The target is a DUF493 domain-containing protein from Pseudomonadota.

Target sequence: MVGPPSPLSFPTDYPVKVVGRPEDGFRARVHSIVLRHAPALDAERVTERPSANGKYVSISYVLVAESRAQIEALIAELQACDGVMMLL

Starting binder sequence: KNFFFFFLFFKMSDELRDFLSDFTLEFLDYSDSSSNSDEAFAEFLARAAGDGSKKKQFKSFLEFLKTLPDEEREYLISQFRRLLRKRRR

All structures and binding outcomes here come from computed models of the complex, not from measurement.

## Variant 1: L28W, D29M, K86I

Carrying L28W, D29M and K86I, the binder forms a far weaker predicted interaction than the starting design, which remains the reference. No reliable pose emerges. In the reference, binder L28 lies against target Y56 and M85, while D29 hydrogen-bonds to target S51 and the A52 and N53 backbone, and K86 to the target V84 backbone. Losing these polar side chains may hurt, as may tryptophan's bulk.

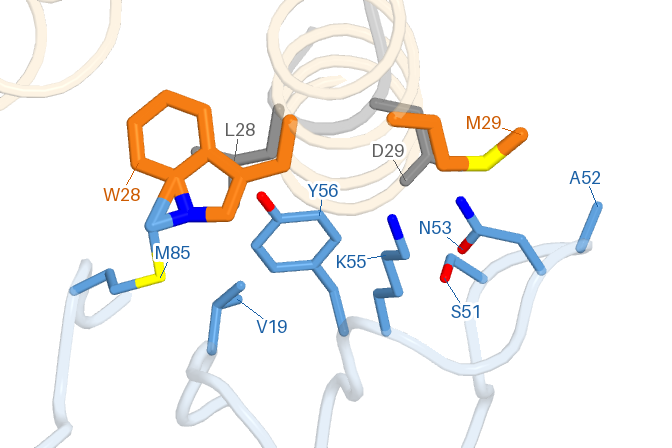
D29M and L28W near target S51, N53, Y56 and M85, with old side chains gray, new ones orange and target residues blue. The close-ups each come from a single predicted structure, whose polar contacts are dashed; some don't hold up in repeat predictions, and the text doesn't count them.

## Variant 2: L25F

With L25F, the binder is predicted to grip the target less well. The ring keeps leucine's contacts with target R49, S51 and Y56 to S58, and adds V19 and P50. However, binder D29, one helical turn away, trades its hydrogen bonds to target S51 and A52 for one to N53. The extra bulk seems to unsettle this polar neighbor.

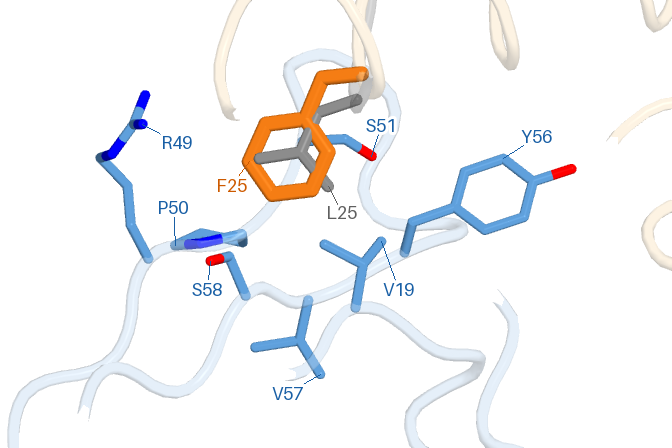
L25F among target V19, R49, S51 and Y56 to S58.

## Variant 3: S21V

In the S21V variant, predicted recognition of the target about equals that of the reference. Valine stays against target K17, gives up serine's hydrogen bond to S58 and reaches L88. The nonpolar contact may offset the lost bond. Serine is kept.

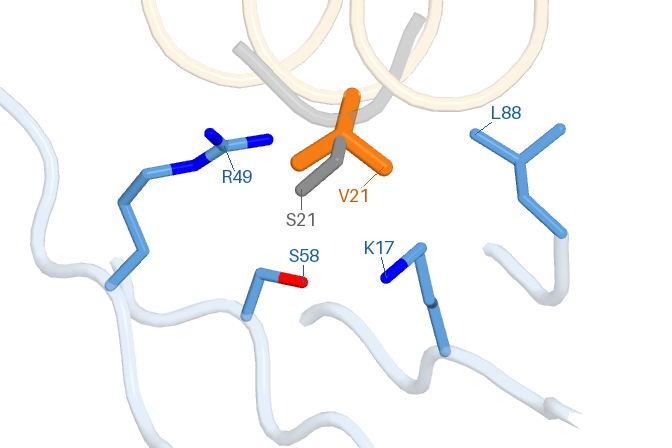
S21V beside target K17, S58 and L88.

## Variant 4: N2H, F6H, R89Q

After N2H, F6H and R89Q, the predicted affinity is higher, and this variant becomes the reference. Binder F6 lay against target L8, Y14, R68 and I71. Histidine, both aromatic and polar, instead packs with Y14, I75, L87 and L88 and hydrogen-bonds to Y14 and the L88 backbone. Binder position 2 moves its backbone-directed bond from target E72 to R68, and R89Q removes a positive charge near target R21. Any of the three could contribute.

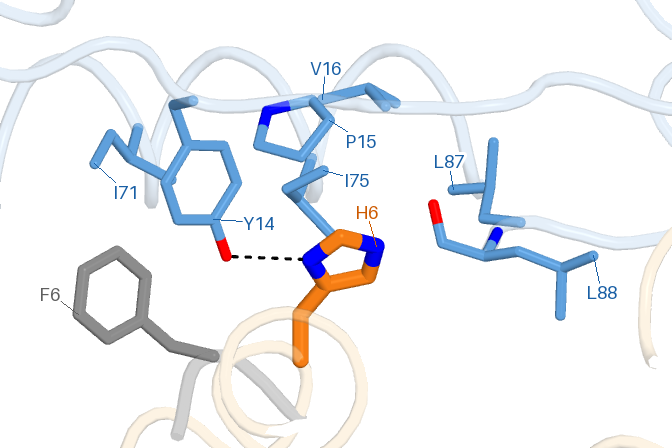
F6H among target Y14, I75, L87 and L88.

## Variant 5: F10M, L25D, Q79F

Following F10M, L25D and Q79F, the binder is predicted to bind far more weakly, in a different pose. Position 10 loses its hold on target L8, Y14 and P15. D25 finds a salt bridge with target K17 and a hydrogen bond to S58, but abandons leucine's packing on S51, Y56 and V57. Binder F79 adds target M85 to its M86 contact. The new contacts apparently cannot replace the lost packing.

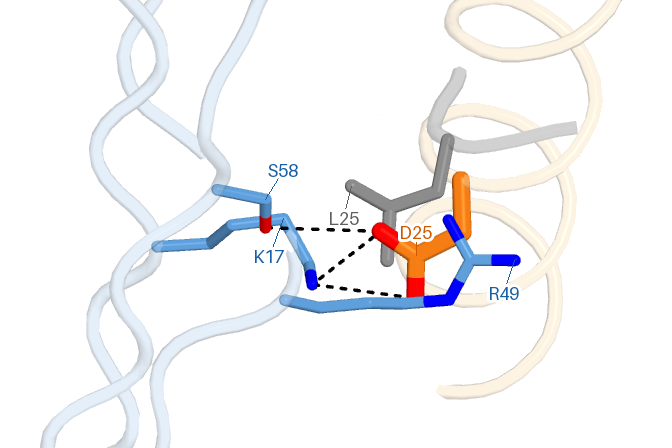
L25D with target K17, R49 and S58, the old binder laid onto the new pose.

## Variant 6: F3I, F7P, R82K

Carrying F3I, F7P and R82K, the binder makes a weaker predicted interaction than the reference, and its pose shifts. F7 rested on target L8, whereas proline only grazes Y14 and may distort the first helix. K82 loses arginine's hydrogen bond to the target Q79 backbone. Binder position 3 is marginal with either side chain.

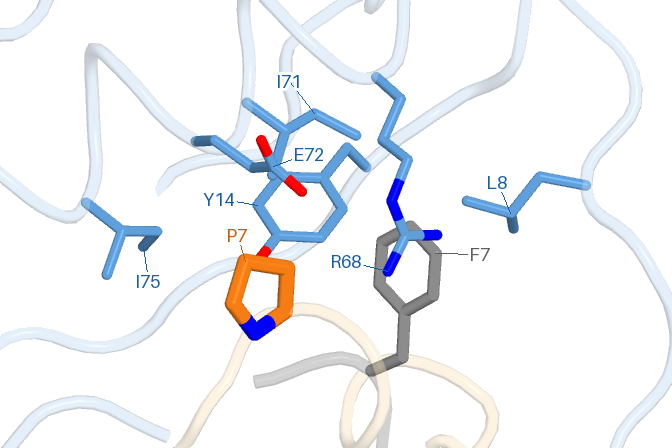
F7P near target L8, Y14, R68 and I71.

## Variant 7: L20F, D32N, F80Y

With L20F, D32N and F80Y, the modelled grip on the target is worse. Binder L20 sat against target L88, which the larger ring scarcely reaches. N32 keeps the hydrogen bond to target Y56 but loses the packing there, along with its negative charge. Y80 meets target M86 as phenylalanine did. Looser packing at binder positions 20 and 32 is a plausible cause.

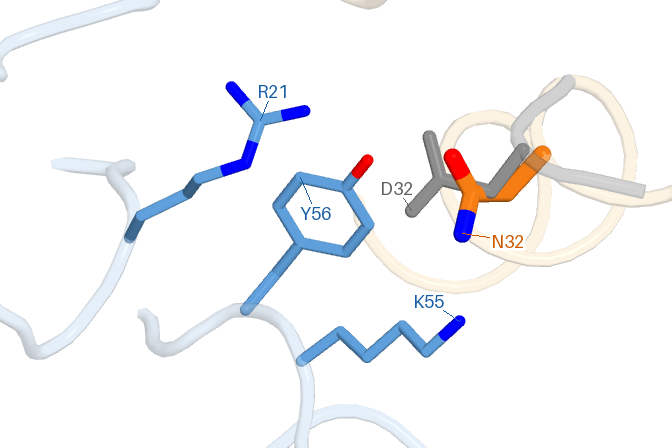
D32N beside target R21, K55 and Y56.

## Variant 8: R17M, Y75A, Q79M

In the variant with R17M, Y75A and Q79M, predicted recognition is far poorer, and the pose shifts. M17 extends arginine's contact with target P15 to K17 and L88. In the binder's last helix, however, A75 cannot make tyrosine's hydrogen bond to target Q79, and M79 leaves target M86. That helix's losses may outweigh the added packing.

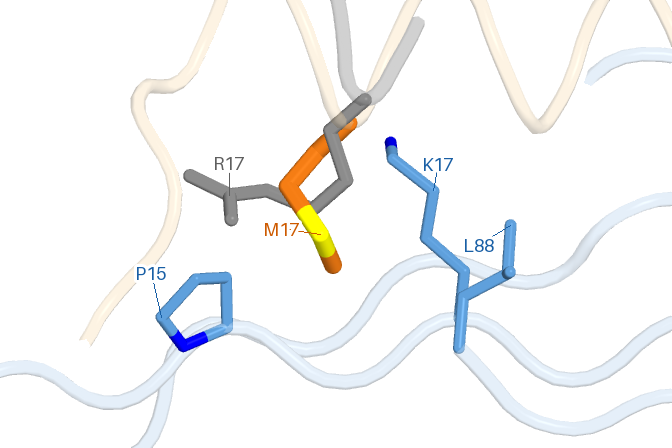
R17M against target P15, K17 and L88.

## Variant 9: F3K, K11R, L83M

After F3K, K11R and L83M, the predicted affinity is higher, and all three are carried into the new reference. Binder positions 3 and 11 go from faint contacts to no lasting ones, and M83 meets target M85 as leucine did. Binder F7 gains packing on target R68 and I71, while H6 loses its hydrogen bonds to target Y14 and L88. The contacts do not clearly explain the gain.

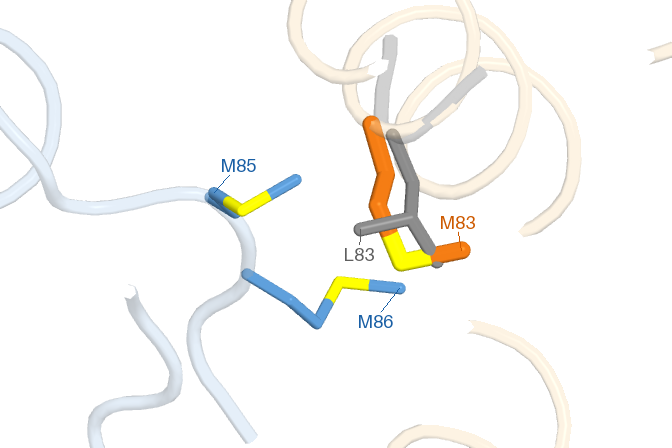
L83M beside target M85 and M86.

## Variant 10: T24M, D32V, Q79M

Following T24M, D32V and Q79M, the binder is expected to bind more weakly. M24 keeps threonine's contact with target M86. V32 cannot make aspartate's hydrogen bond to target Y56 and only brushes K55 and Y56. Binder M79 adds packing on target L87 but forfeits a hydrogen bond to target Q79. Trading these polar links for nonpolar contact appears unprofitable.

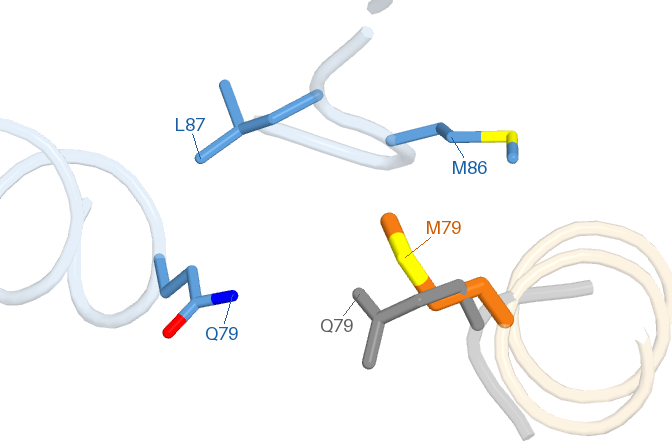
Binder Q79M near target Q79, M86 and L87.

## Variant 11: F10V, L25N, R87A

Carrying F10V, L25N and R87A, the binder forms a much weaker predicted interaction. V10 reaches target L8 and Y14 but no longer P15. N25 hydrogen-bonds to the target R49 backbone while giving up leucine's packing on Y56 to S58. A87 removes a positive charge near target R21, but also most of the contact with M85. Reduced packing at several sites probably adds up.

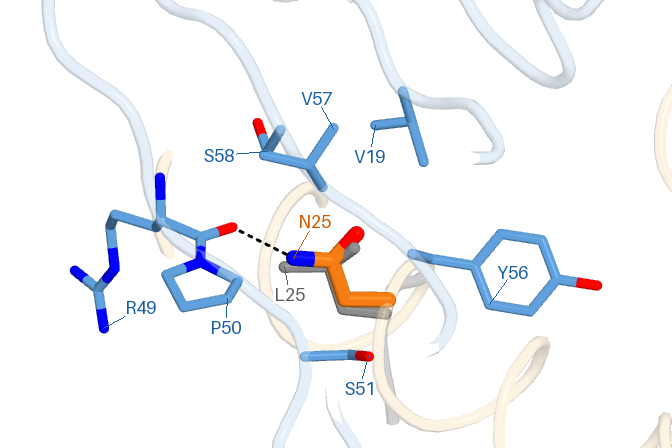
L25N among target R49, S51 and Y56 to S58.

## Variant 12: F9Y

With F9Y, the binder is predicted to grip the target worse. Phenylalanine rests on target L88, whereas tyrosine lies against Y14, with no hydrogen bond to the target for its hydroxyl. This single change suggests that an unsubstituted, nonpolar ring suits the site beside the target's terminal leucine.

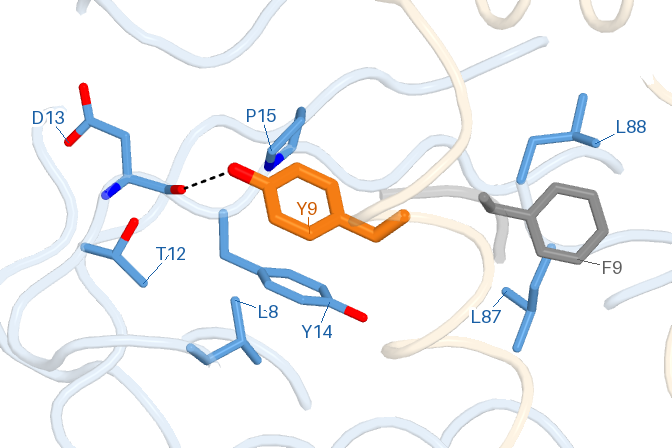
F9Y near target Y14, P15 and L88.

## Variant 13: F9W, L25E, D29R

In the variant with F9W, L25E and D29R, predicted recognition is far poorer, and the complex has no dependable pose. The mutations enlarge the ring that met target L88, put a charge where leucine packed on Y56 to S58, and reverse the charge of the side chain bonded to target S51 to N53. Each could be disruptive, and their shares cannot be separated.

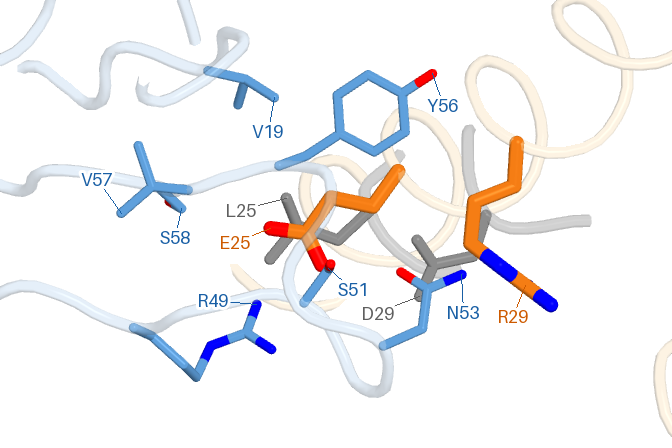
L25E and D29R near target R49, S51, N53 and Y56.

## Variant 14: F9Y, Y75R, R87K

After F9Y, Y75R and R87K, the predicted affinity is lower, and the pose shifts. Y9 again leaves target L88, this time for P7, and R75 loses the hydrogen bond to target Q79. K87 stays on target M85 and near R21, adding a hydrogen bond to Y56. Since F9Y is unfavorable alone, the other two mutations need not be at fault.

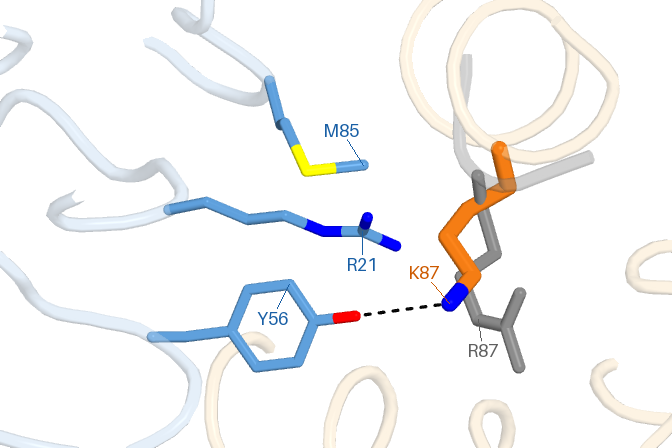
R87K beside target R21, Y56 and M85.

## Variant 15: L28F

Following L28F, the binder is predicted to bind more strongly, and this variant becomes the reference. Leucine reached only target Y56, while phenylalanine spans V19, Y56 and M85. Binder R87 also gains a hydrogen bond to target Y56, although binder Q79, M83 and K86 give up contacts around target V84 to M86. The ring probably fills this hydrophobic patch more completely. Tryptophan, tried only alongside other mutations, leaves the size limit uncertain.

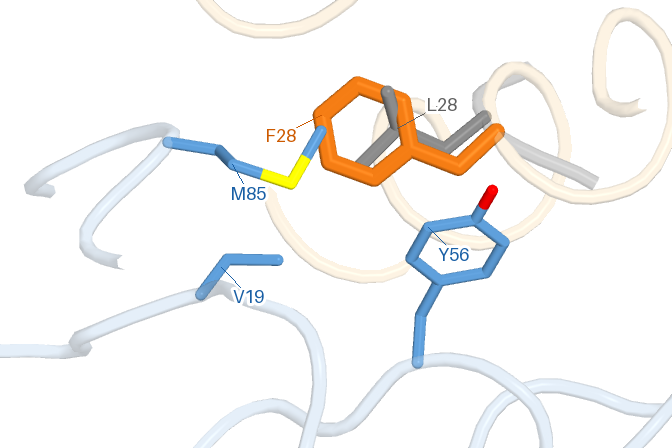
L28F against target V19, Y56 and M85.

## Variant 16: E63S, F64Y, R87A

Carrying E63S, F64Y and R87A, the binder has a weaker predicted interaction than the reference. Positions 63 and 64 have no lasting target contact before or after. A87 loses the hydrogen bond to target Y56 and most of the packing on M85. Arginine's contacts may be worth its proximity to target R21, though the other mutations could act through the binder's fold.

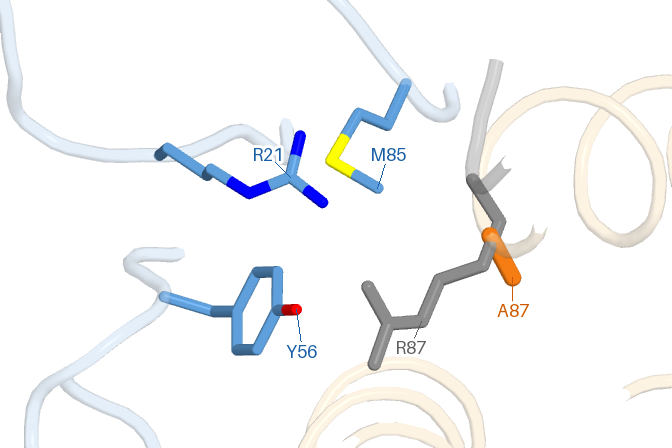
R87A near target R21, Y56 and M85.

## Variant 17: F7A, F10M, L25D

With F7A, F10M and L25D, the modelled grip is far worse, and no credible pose is found. In the reference, F7 and F10 together cover target L8, Y14, P15, R68 and I71, while L25 rests on Y56 to S58. Weakening both packing regions at once probably leaves too little to orient the binder.

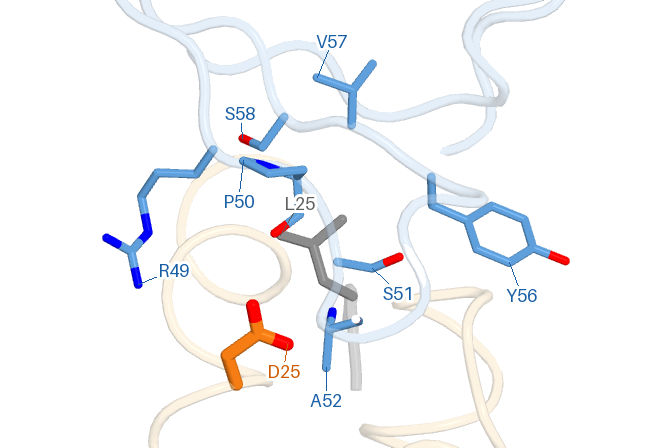
L25D near target S51 and Y56 to S58, the variant laid onto the earlier design's pose.

## Variant 18: F10M, S33E, Q79F

In the variant with F10M, S33E and Q79F, predicted recognition is much poorer. M10 keeps target Y14 and P15 but loses L8, and E33 merely skims target N53, where serine had no lasting contact. Binder F79 settles on target L87, and the hydrogen bonds from binder positions 75 and 79 to target Q79 both disappear. The lost ring at position 10 and these lost bonds may both matter.

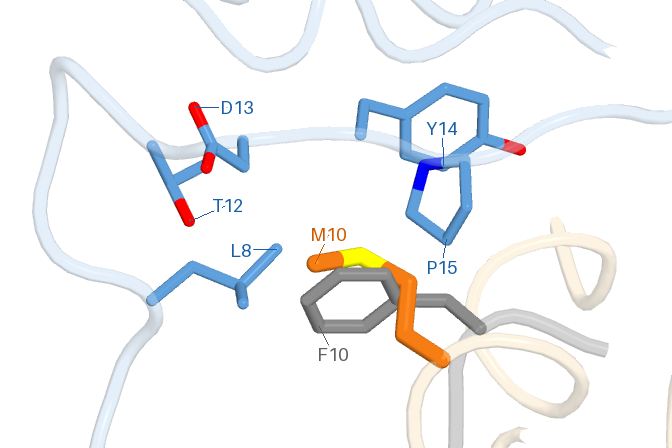
F10M beside target L8, Y14 and P15.

## Variant 19: F7Q, F10M, R87A

After F7Q, F10M and R87A, the predicted affinity is far lower. Q7 keeps target L8 and hydrogen-bonds to R68, but leaves Y14 and I71. M10 again loses target L8, and A87 releases Y56 and hardly reaches M85. Flexible side chains seem poor substitutes for the paired rings, although neither is tested alone.

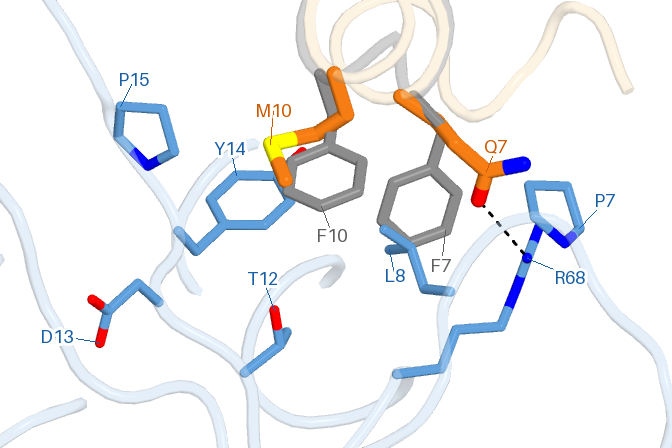
F10M and F7Q near target L8, Y14, P15 and R68.

## What the predictions favor

The best design is variant 15, which carries N2H, F3K, F6H, K11R, L28F, L83M and R89Q. It is predicted to bind far better than the starting design, with a confidently modelled interface.

Final binder sequence: KHKFFHFLFFRMSDELRDFLSDFTLEFFDYSDSSSNSDEAFAEFLARAAGDGSKKKQFKSFLEFLKTLPDEEREYLISQFRRMLRKRRQ

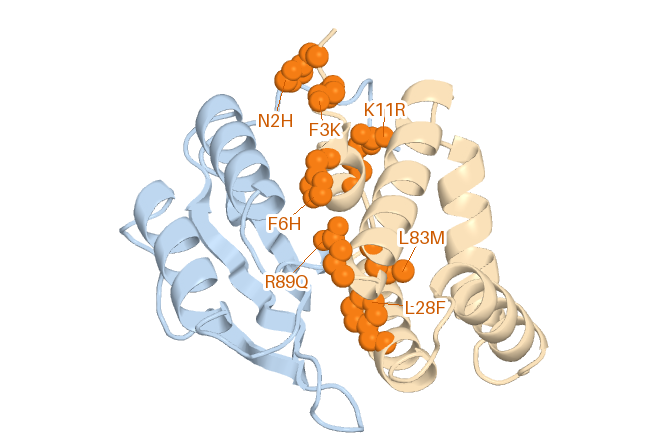
The final complex, with the target pale blue, the binder pale orange and side chains that differ from the start as orange spheres.

In the binder's first helix, the predictions favor phenylalanines at 7 and 10 over the target patch formed by L8, Y14, P15, R68 and I71, and another at 9 against target L88. Histidine is accommodated at 6, beside target I75 and L87.

In the second helix, they favor leucine at 25 against target Y56 to S58 and phenylalanine at 28 across V19, Y56 and M85. Aspartates surround this packing: binder D18, D22 and D32 pair with target K17, R49 and K55, respectively, and D29 hydrogen-bonds to S51 to N53. Position 21 accepts serine or valine.

In the last helix, the best design keeps hydrogen-bonding side chains at 75, 79 and 82 for target Q79, hydrophobic ones at 80 and 83 for target M86, and arginine at 87 for target Y56 and M85.

Single mutations argue against phenylalanine at binder position 25 and tyrosine at 9. Combined mutations argue, less directly, against polar or charged residues at 25, removing the rings at 7 and 10, replacing the aspartates at 29 and 32, nonpolar residues at 79, and alanine at 87.